The target is an ATP-grasp fold amidoligase family protein from Segatella copri: MAENDLRDYKFFCFDGVPTYCQVISDRNTDEKIDFFDMQWEHLVGLVGLNDNVQNSEQDIPCPDSFLEMKLLAAKLANKLPFSRIDFYEINHRPYFGEITFFPADAFGSFRPMDWNDRMGDMITLNV

The starting antibody Fv, numbered sequentially along each chain, is: VH: QVQLQQSGPGLVKPSQTLSLTCAISGDSASILDATWNWIRQSPSRGLEWLGRISYSFTWRNDYALSVKSRITINPDTSKNQFSLQLNSVTPEDTAVYYCAREPLINGGRFEIWGQGTLVTVSS VL: DIQMTQSPSSLSASVGDRVTITCRASQTVKFVLAWYQQKPGKAPKLLIYAANNLESGVPSRFSGSGSGTDFTLTISSLQPEDFATYYCQQDFDGSTFGQGTKVEIK

Predicted complex (target, then binder):
Amino acid sequence: MAENDLRDYKFFCFDGVPTYCQVISDRNTDEKIDFFDMQWEHLVGLVGLNDNVQNSEQDIPCPDSFLEMKLLAAKLANKLPFSRIDFYEINHRPYFGEITFFPADAFGSFRPMDWNDRMGDMITLNV
Amino acid sequence: QVQLQQSGPGLVKPSQTLSLTCAISGDSASILDATWNWIRQSPSRGLEWLGRISYSFTWRNDYALSVKSRITINPDTSKNQFSLQLNSVTPEDTAVYYCAREPLINGGRFEIWGQGTLVTVSS
Amino acid sequence: DIQMTQSPSSLSASVGDRVTITCRASQTVKFVLAWYQQKPGKAPKLLIYAANNLESGVPSRFSGSGSGTDFTLTISSLQPEDFATYYCQQDFDGSTFGQGTKVEIK
Repeated sequence: MAENDLRDYKFFCFDGVPTYCQVISDRNTDEKIDFFDMQWEHLVGLVGLNDNVQNSEQDIPCPDSFLEMKLLAAKLANKLPFSRIDFYEINHRPYFGEITFFPADAFGSFRPMDWNDRMGDMITLNV
Repeated sequence: QVQLQQSGPGLVKPSQTLSLTCAISGDSASILDATWNWIRQSPSRGLEWLGRISYSFTWRNDYALSVKSRITINPDTSKNQFSLQLNSVTPEDTAVYYCAREPLINGGRFEIWGQGTLVTVSS
Repeated sequence: DIQMTQSPSSLSASVGDRVTITCRASQTVKFVLAWYQQKPGKAPKLLIYAANNLESGVPSRFSGSGSGTDFTLTISSLQPEDFATYYCQQDFDGSTFGQGTKVEIK
């Protein structure tokens, strides 16, 4: 009946360290955005990308491959000041999708608004 | 080059356990660096994926629903091998059995296959 | 299980012909689709993965296309070594193979 959408798992990495995981759900119908820390604790109310997007109404389980995703994200981040490493989970395993290196391409308008400063403050420029 | 060499008996009686081994050899050919699969092929069923194992802090397995109650895939890291055990076999389990290597990252494909082992289940 | 149906089951073609083989999934497999070639007495050989990526060492006359439920393998100019059976395989949910397409010399 309804198609099963793949969740996007987007790892925000600062100085090569995975710090937050953005999850995008229900992209084709009623897109939801949730953020989790590296212990899979939900950052309730945090959303980005789009002013009209809400958190998922359902609990989002930790992906079976979460530990693998973290390890891969750290390796791919390669100690850059910022990178975002995107995965799908297919058959309980990570499937690497995309790397984003520039904060402007990875960040939208976060809500609550103070997160725009919190995220930005984690970026260290060594030039 | 990674090579897969299969071994095990070609004849098994009904209700017994089918056991096969796949040895991994070659440059950079660690059992820890990939996902390892068993696939079988018969005229009646065609190609049929049976299951896989991979290592991520612990060994994980994923078994096809059709055989999940009867199948076990085990690693042997000291010998760089992995095995298939299929319990309570019937003539429907007669097939050529293949082991296969799947990339650990962005998998979903079987890039290197063993030579195949014909296993006949017959009284 | 996701069922994979190939068309045609067999075909006859001449060297130099353009050959297309289709694979249809009973539900979406997104992009997680591979194609294999198998000759008698041999294990399958990977040709295409993730719908359209050519495996290393595979001739460029092979190409794949499609997404979701409908996929195509194309051989742009059939060579004598291409007479074989071809299989699609999904790995989106479990793993399932098509029943095969036999390509014979005319």

All structures and changes in binding below are computed predictions, not measurements.

## Trial 1: light-chain Val32Leu

Light-chain Val32, in CDR-L1, rests against target Ile90. If it is lengthened to leucine, predicted binding goes down, so the starting design remains the baseline.

Leucine keeps Ile90 and reaches target Tyr95, but light-chain Phe31 loses target Tyr88 and Ile90, and light-chain Asp91 loses a hydrogen bond to target Asn91. The extra bulk probably displaces its neighbours.

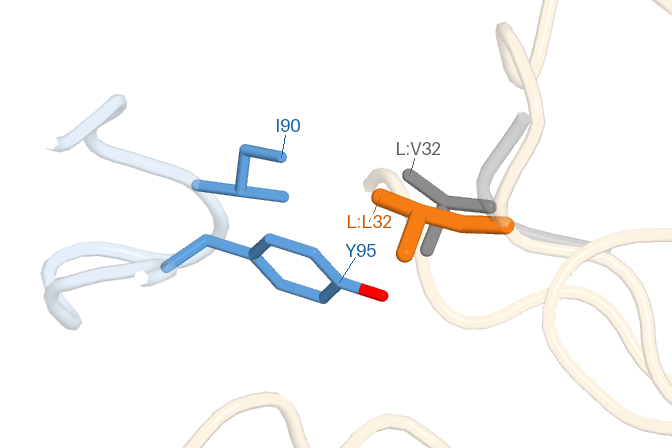
Light-chain Val32Leu, with the old side chain in gray, the new one in orange, and target Ile90 and Tyr95 in blue. The close-ups each come from a single predicted structure, whose polar contacts are dashed; the discussion ignores those that don't recur across predictions.

## Trial 2: heavy-chain Asn106Leu + light-chain Phe31Tyr

Heavy-chain Asn106, in CDR-H3, lies against target Tyr95 and Phe96 and hydrogen-bonds to the Phe96 backbone. Light-chain Phe31 contacts target Tyr88, Ile90 and Tyr95. Should both mutations be adopted, the target is expected to be held far more weakly. The baseline stands.

No reliable bound structure emerges. Leucine's side chain cannot hydrogen-bond, and tyrosine brings a hydroxyl into a largely hydrophobic patch, so either could be responsible.

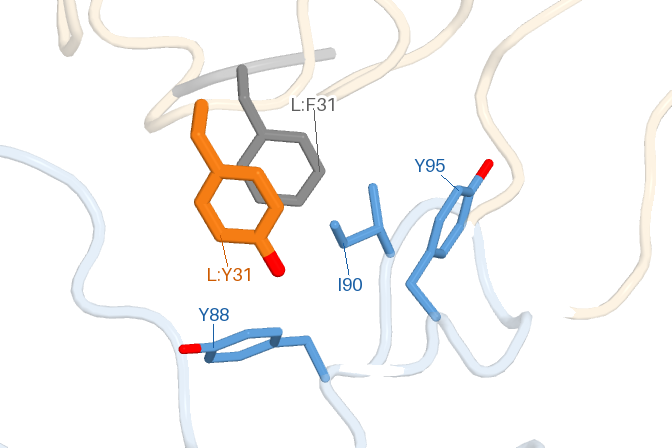
Light-chain Phe31Tyr with target Tyr88, Ile90 and Tyr95.

## Trial 3: heavy-chain Ser56Arg

Heavy-chain Ser56, in CDR-H2, touches Glu68 on a target helix. The prediction for Ser56Arg: probably a better binder. It becomes the baseline.

Arginine forms a salt bridge with Glu68 and lies against target Arg93, while heavy-chain Phe57 also gains contact with Glu68. Giving that acid a long, positively charged partner likely explains the gain.

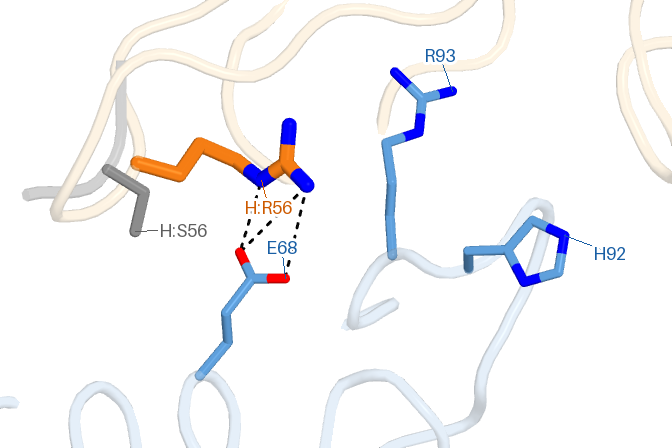
Heavy-chain Ser56Arg with target Glu68, His92 and Arg93, the old binder overlaid on the new pose.

## Trial 4: heavy-chain Asn106Phe + light-chain Phe31Gln

This pair puts a ring where heavy-chain Asn106 bonds to the target Phe96 backbone, and removes the light-chain ring beside target Tyr88, Ile90 and Tyr95. If it is applied, computed binding drops, and neither mutation is kept.

The new phenylalanine contacts target Phe87, Pro94, Tyr95 and Phe96 but lacks the hydrogen bond, and the glutamine only grazes Tyr95. Light-chain Val32 shifts from Ile90 to Tyr95, while light-chain Phe92 picks up Ile90. The added packing apparently cannot cover the combined losses.

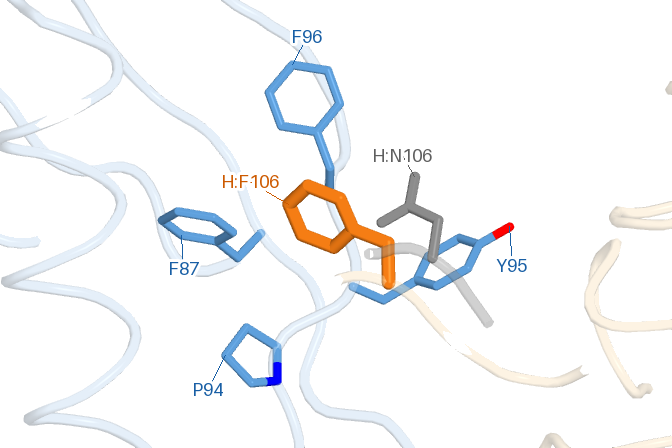
Heavy-chain Asn106Phe with target Phe87, Pro94, Tyr95 and Phe96.

## Trial 5: light-chain Asp93Gly

Light-chain Asp93, in CDR-L3, only brushes target Asn91. Should glycine replace it, the target is predicted to be held about as tightly, so the baseline is unchanged.

Glycine makes the same marginal contact, suggesting that this side chain contributes little.

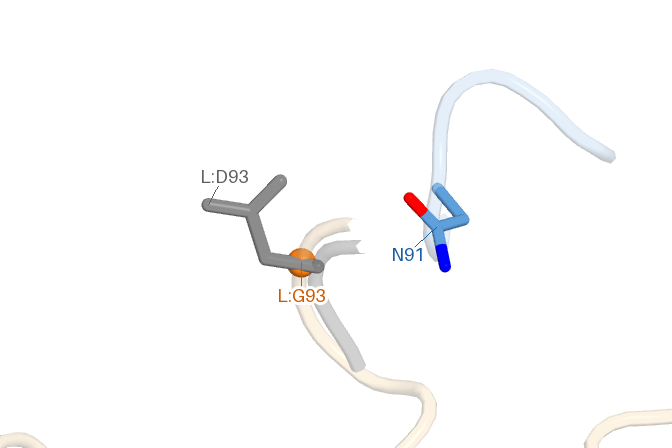
Light-chain Asp93Gly beside target Asn91.

## Trial 6: heavy-chain Thr35Ile

Heavy-chain Thr35, in CDR-H1, sits just within reach of target Arg93. Thr35Ile is modelled as a probable loss in binding and is dropped.

Isoleucine presses against Arg93, while heavy-chain Arg52 loses its packing there. A larger hydrophobic group may crowd the polar surroundings of that target charge.

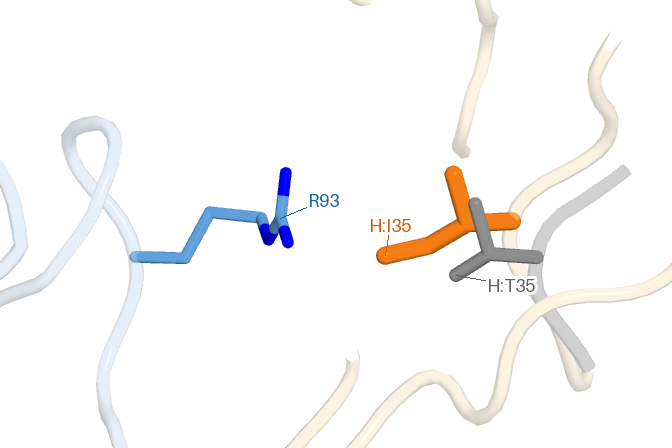
Heavy-chain Thr35Ile beside target Arg93.

## Trial 7: heavy-chain Ile105Leu + light-chain Lys30Glu

In the baseline, heavy-chain Ile105 in CDR-H3 touches target Leu72, and light-chain Lys30 in CDR-L1 touches target Asn4 and Leu6. If both mutations are made, predicted binding goes up, and the pair joins the baseline.

Leucine trades Leu72 for target Phe96, while glutamate keeps only Leu6 and forms no salt bridge. A better fit against the aromatic ring or the altered charge could help, but the contacts do not settle which.

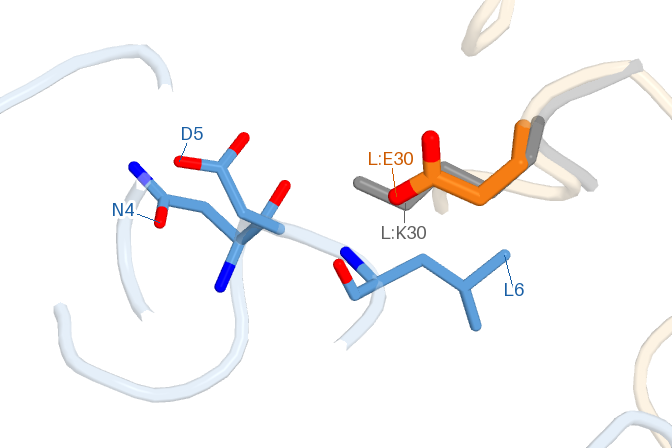
Light-chain Lys30Glu with target Asn4, Asp5 and Leu6.

## Trial 8: heavy-chain Glu102Leu

Heavy-chain Glu102, in CDR-H3, forms a salt bridge with target Arg93. Should leucine take its place, the modelled hold on the target is far weaker. Glutamate stays.

Leucine hardly reaches Arg93, and heavy-chain Arg52 loses its packing there too. The likely problem is that Arg93 has lost a counter-charge in an area rich in binder arginines.

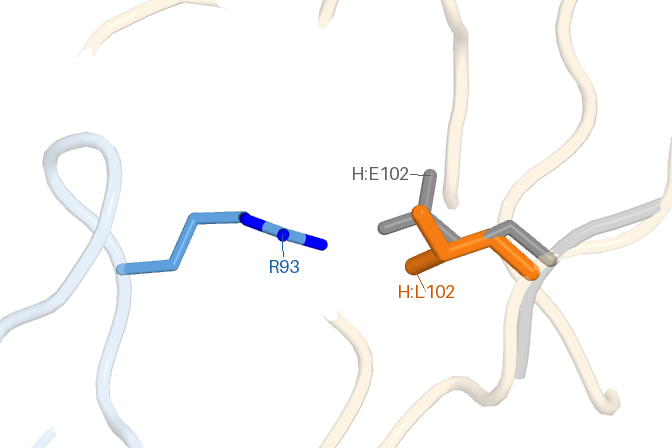
Heavy-chain Glu102Leu beside target Arg93.

## Trial 9: heavy-chain Arg52Ala + Arg56Tyr

Both positions are in CDR-H2. Heavy-chain Arg52 lies against target Arg93 despite their like charges, while heavy-chain Arg56 touches Arg93 and pairs with target Glu68. The computed verdict: probably a much worse binder. Both arginines are retained.

Alanine makes no lasting contact. Tyrosine touches target Glu68, Leu72, Arg93 and Pro94, but the salt bridge is gone. Heavy-chain Arg60 gains a hydrogen bond to the target His92 backbone, whereas heavy-chain Phe57 loses Glu68 and light-chain Phe31 loses target Tyr88. Any relief from repulsion seems outweighed, though neither mutation can be blamed alone.

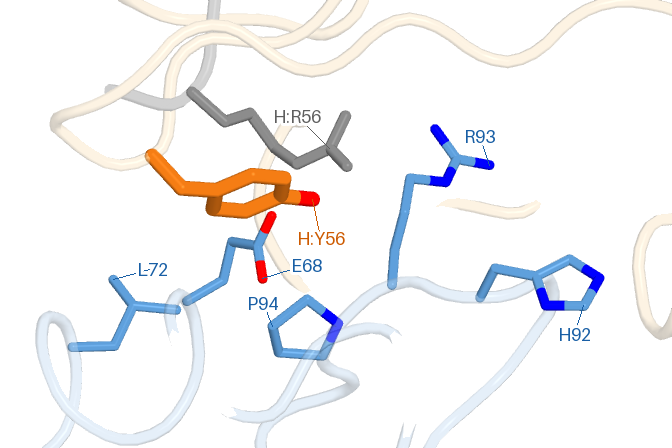
Heavy-chain Arg56Tyr with target Glu68, Leu72, His92, Arg93 and Pro94.

## Trial 10: heavy-chain Thr35Asn + Asn106Val

Heavy-chain Thr35 skirts target Arg93, and heavy-chain Asn106 engages the target strand at Tyr95 and Phe96. If these mutations are applied, predicted binding falls steeply, and the baseline stands.

The complex cannot be modelled with confidence. Valine cannot reproduce asparagine's bond to the target backbone, a plausible cause shared with leucine and phenylalanine here, although each came with a second mutation.

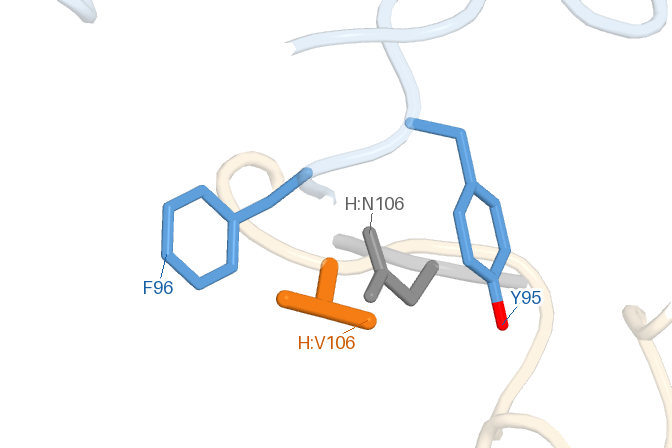
Heavy-chain Asn106Val with target Tyr95 and Phe96.

## Trial 11: heavy-chain Arg60Tyr + Glu102Arg

In the current baseline, heavy-chain Arg60 in CDR-H2 forms a salt bridge with target Glu68, as heavy-chain Glu102 does with target Arg93. Should this pair be adopted, the expected grip is much weaker, so it is discarded.

There is no dependable pose to inspect. The charge reversal facing Arg93 is the main suspect, since removing that acid was already very costly, but the tyrosine may contribute.

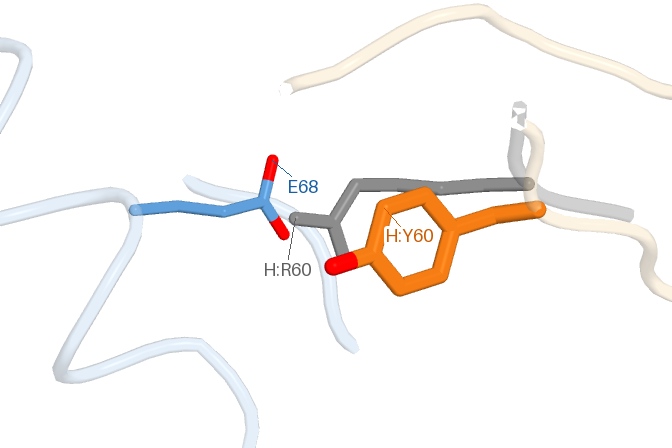
Heavy-chain Arg60Tyr near target Glu68, the variant overlaid on the earlier design's pose.

## Trial 12: heavy-chain Phe57Ala + light-chain Glu30Trp

Heavy-chain Phe57, in CDR-H2, covers target Glu68, Leu71 and Leu72, while light-chain Glu30 touches target Leu6. The prediction here: probably a neutral change. Neither mutation is carried forward.

Alanine lets go of the helix. Tryptophan contacts target Asp5, Leu6 and Asn28 and hydrogen-bonds to the target Asn4 backbone. Heavy-chain Leu105 also gains target Pro94, and light-chain Phe31 and Phe92 gain target Leu6 and Asn4, respectively. Gains at one edge may offset a loss at the other, or both mutations may matter little.

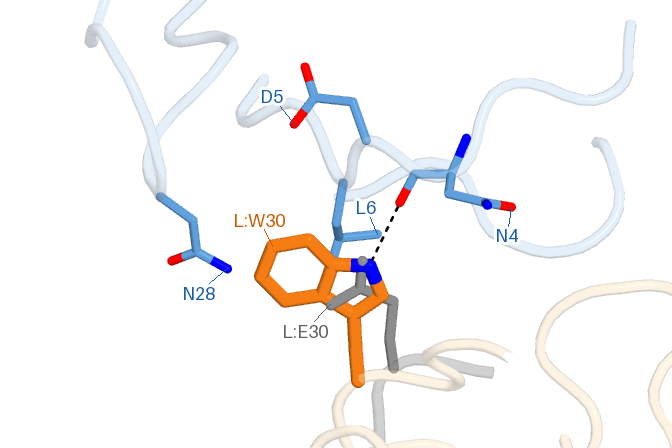
Light-chain Glu30Trp with target Asn4, Asp5, Leu6 and Asn28.

## Trial 13: light-chain Asp91Ser

Light-chain Asp91, in CDR-L3, hydrogen-bonds to target Asn91 through backbone and side chain, and forms a salt bridge with target Arg93. If it becomes serine, computed binding goes down, so aspartate stays.

Only the backbone bond survives. A short, neutral hydroxyl apparently cannot stand in for the carboxylate.

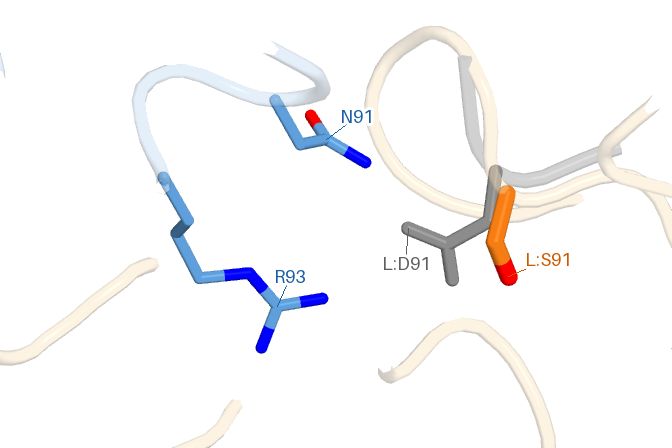
Light-chain Asp91Ser with target Asn91 and Arg93.

## Trial 14: heavy-chain Arg52Lys + Gly107Ser

Heavy-chain Arg52 rests against target Arg93, and heavy-chain Gly107 in CDR-H3 grazes target Tyr95. Should both be replaced, the target is predicted to be held far more weakly. The baseline is unchanged.

Lysine keeps the like charge near Arg93 without the packing, and serine hydrogen-bonds to Arg93. Hydrophobic contacts appear elsewhere with target Leu6, Leu72 and Ile90, but light-chain Asp91 loses a hydrogen bond to target Asn91. Arginine's flat guanidinium may pack in a way lysine cannot, or the loop may need glycine's flexibility.

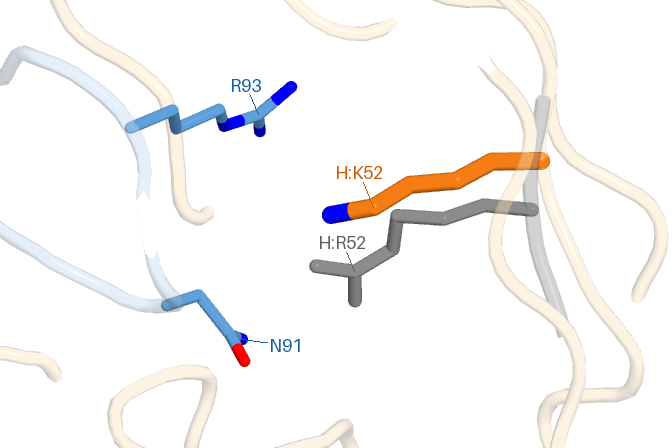
Heavy-chain Arg52Lys with target Asn91 and Arg93.

## Trial 15: light-chain Asp91Leu

Light-chain Asp91, the partner of target Asn91 and Arg93, now gets a hydrophobic side chain of similar shape. The modelled result is probably a worse binder, and it is not kept.

Again only the backbone bond remains. Heavy-chain Thr35 gains a hydrogen bond to Arg93 and heavy-chain Arg52 to the Asn91 backbone, but heavy-chain Arg56 now has its positive charge close to Arg93. Serine and leucine together point to the missing carboxylate as the cause.

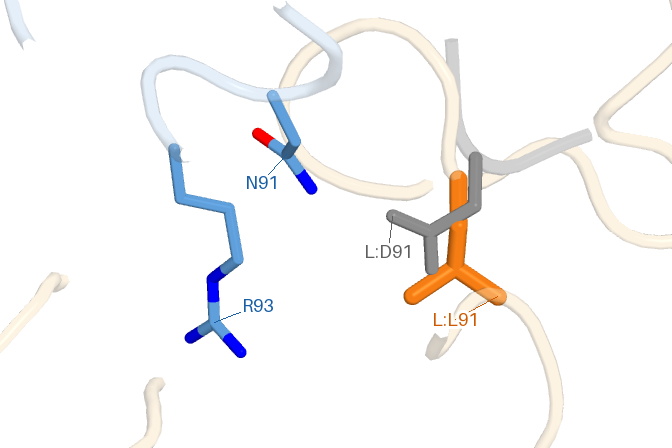
Light-chain Asp91Leu with target Asn91 and Arg93.

## Trial 16: heavy-chain Gly108Ser

Heavy-chain Gly108, in CDR-H3, makes only glancing contact with target Arg93. If serine is put here, predicted binding stays about flat, and the baseline keeps glycine.

Serine brushes target Ile90 and Arg93. Heavy-chain Arg60 loses its salt bridge to target Glu68, which suggests that this bridge is dispensable.

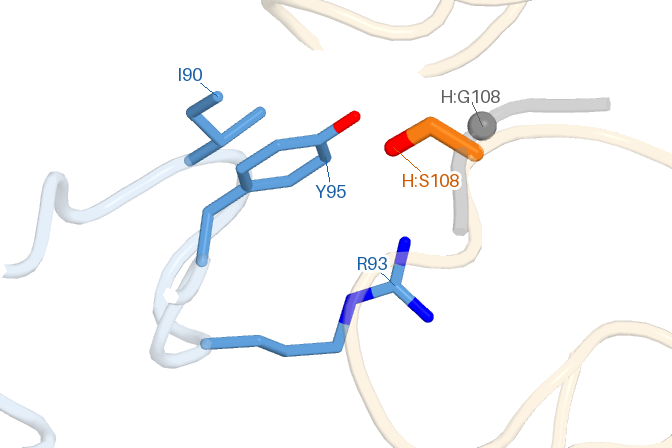
Heavy-chain Gly108Ser with target Ile90, Arg93 and Tyr95.

## Trial 17: heavy-chain Leu105Tyr

Heavy-chain Leu105 sits against target Phe96. Should tyrosine be adopted, the target is expected to be held more tightly, and this becomes the baseline.

The ring keeps Phe96 and adds target Leu72 and Pro94, and the tyrosine hydrogen-bonds to target Glu68. It probably benefits from spanning helix and strand, where isoleucine and leucine each mostly favored one side.

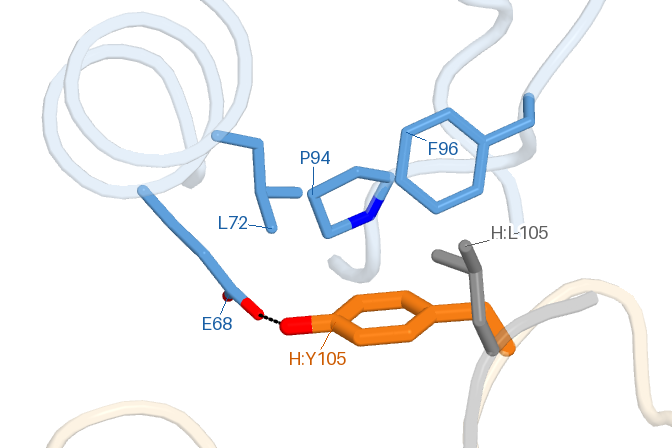
Heavy-chain Leu105Tyr with target Glu68, Leu72, Pro94 and Phe96.

## What this target wants

The best design carries heavy-chain Ser56Arg + Ile105Tyr (by way of leucine) and light-chain Lys30Glu, and is predicted to bind far better than the start, with a confidently modelled interface: VH: QVQLQQSGPGLVKPSQTLSLTCAISGDSASILDATWNWIRQSPSRGLEWLGRISYRFTWRNDYALSVKSRITINPDTSKNQFSLQLNSVTPEDTAVYYCAREPLYNGGRFEIWGQGTLVTVSS VL: DIQMTQSPSSLSASVGDRVTITCRASQTVEFVLAWYQQKPGKAPKLLIYAANNLESGVPSRFSGSGSGTDFTLTISSLQPEDFATYYCQQDFDGSTFGQGTKVEIK

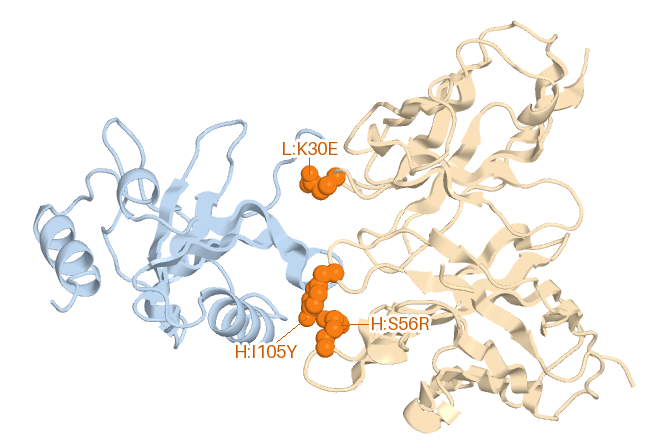
The final complex, with the target in pale blue, the binder in pale orange and side chains that differ from the start as orange spheres.

The predictions favor acidic partners for target Arg93, above all heavy-chain Glu102, followed by light-chain Asp91. On the target helix, they favor arginine at heavy-chain 56 to pair with Glu68, and tyrosine at heavy-chain 105 to link target Glu68 and Leu72 with Pro94 and Phe96. Light-chain Phe31 and a compact Val32 cover the patch around target Ile90, while the CDR-L3 backbone hydrogen-bonds to target Asn91.

They also favor keeping heavy-chain Asn106 for its bond to the target strand and heavy-chain Arg52 for its packing, although that evidence, like the case for light-chain Phe31, comes only from paired mutations. Light-chain 93 and heavy-chain 108 tolerate the small residues tried, while heavy-chain 57 and light-chain 30 tolerate a joint change.

The things to avoid are removing or reversing the negative charge around target Arg93, adding hydrophobic bulk at light-chain 32 or heavy-chain 35, and giving up a well-placed polar interaction merely for more packing.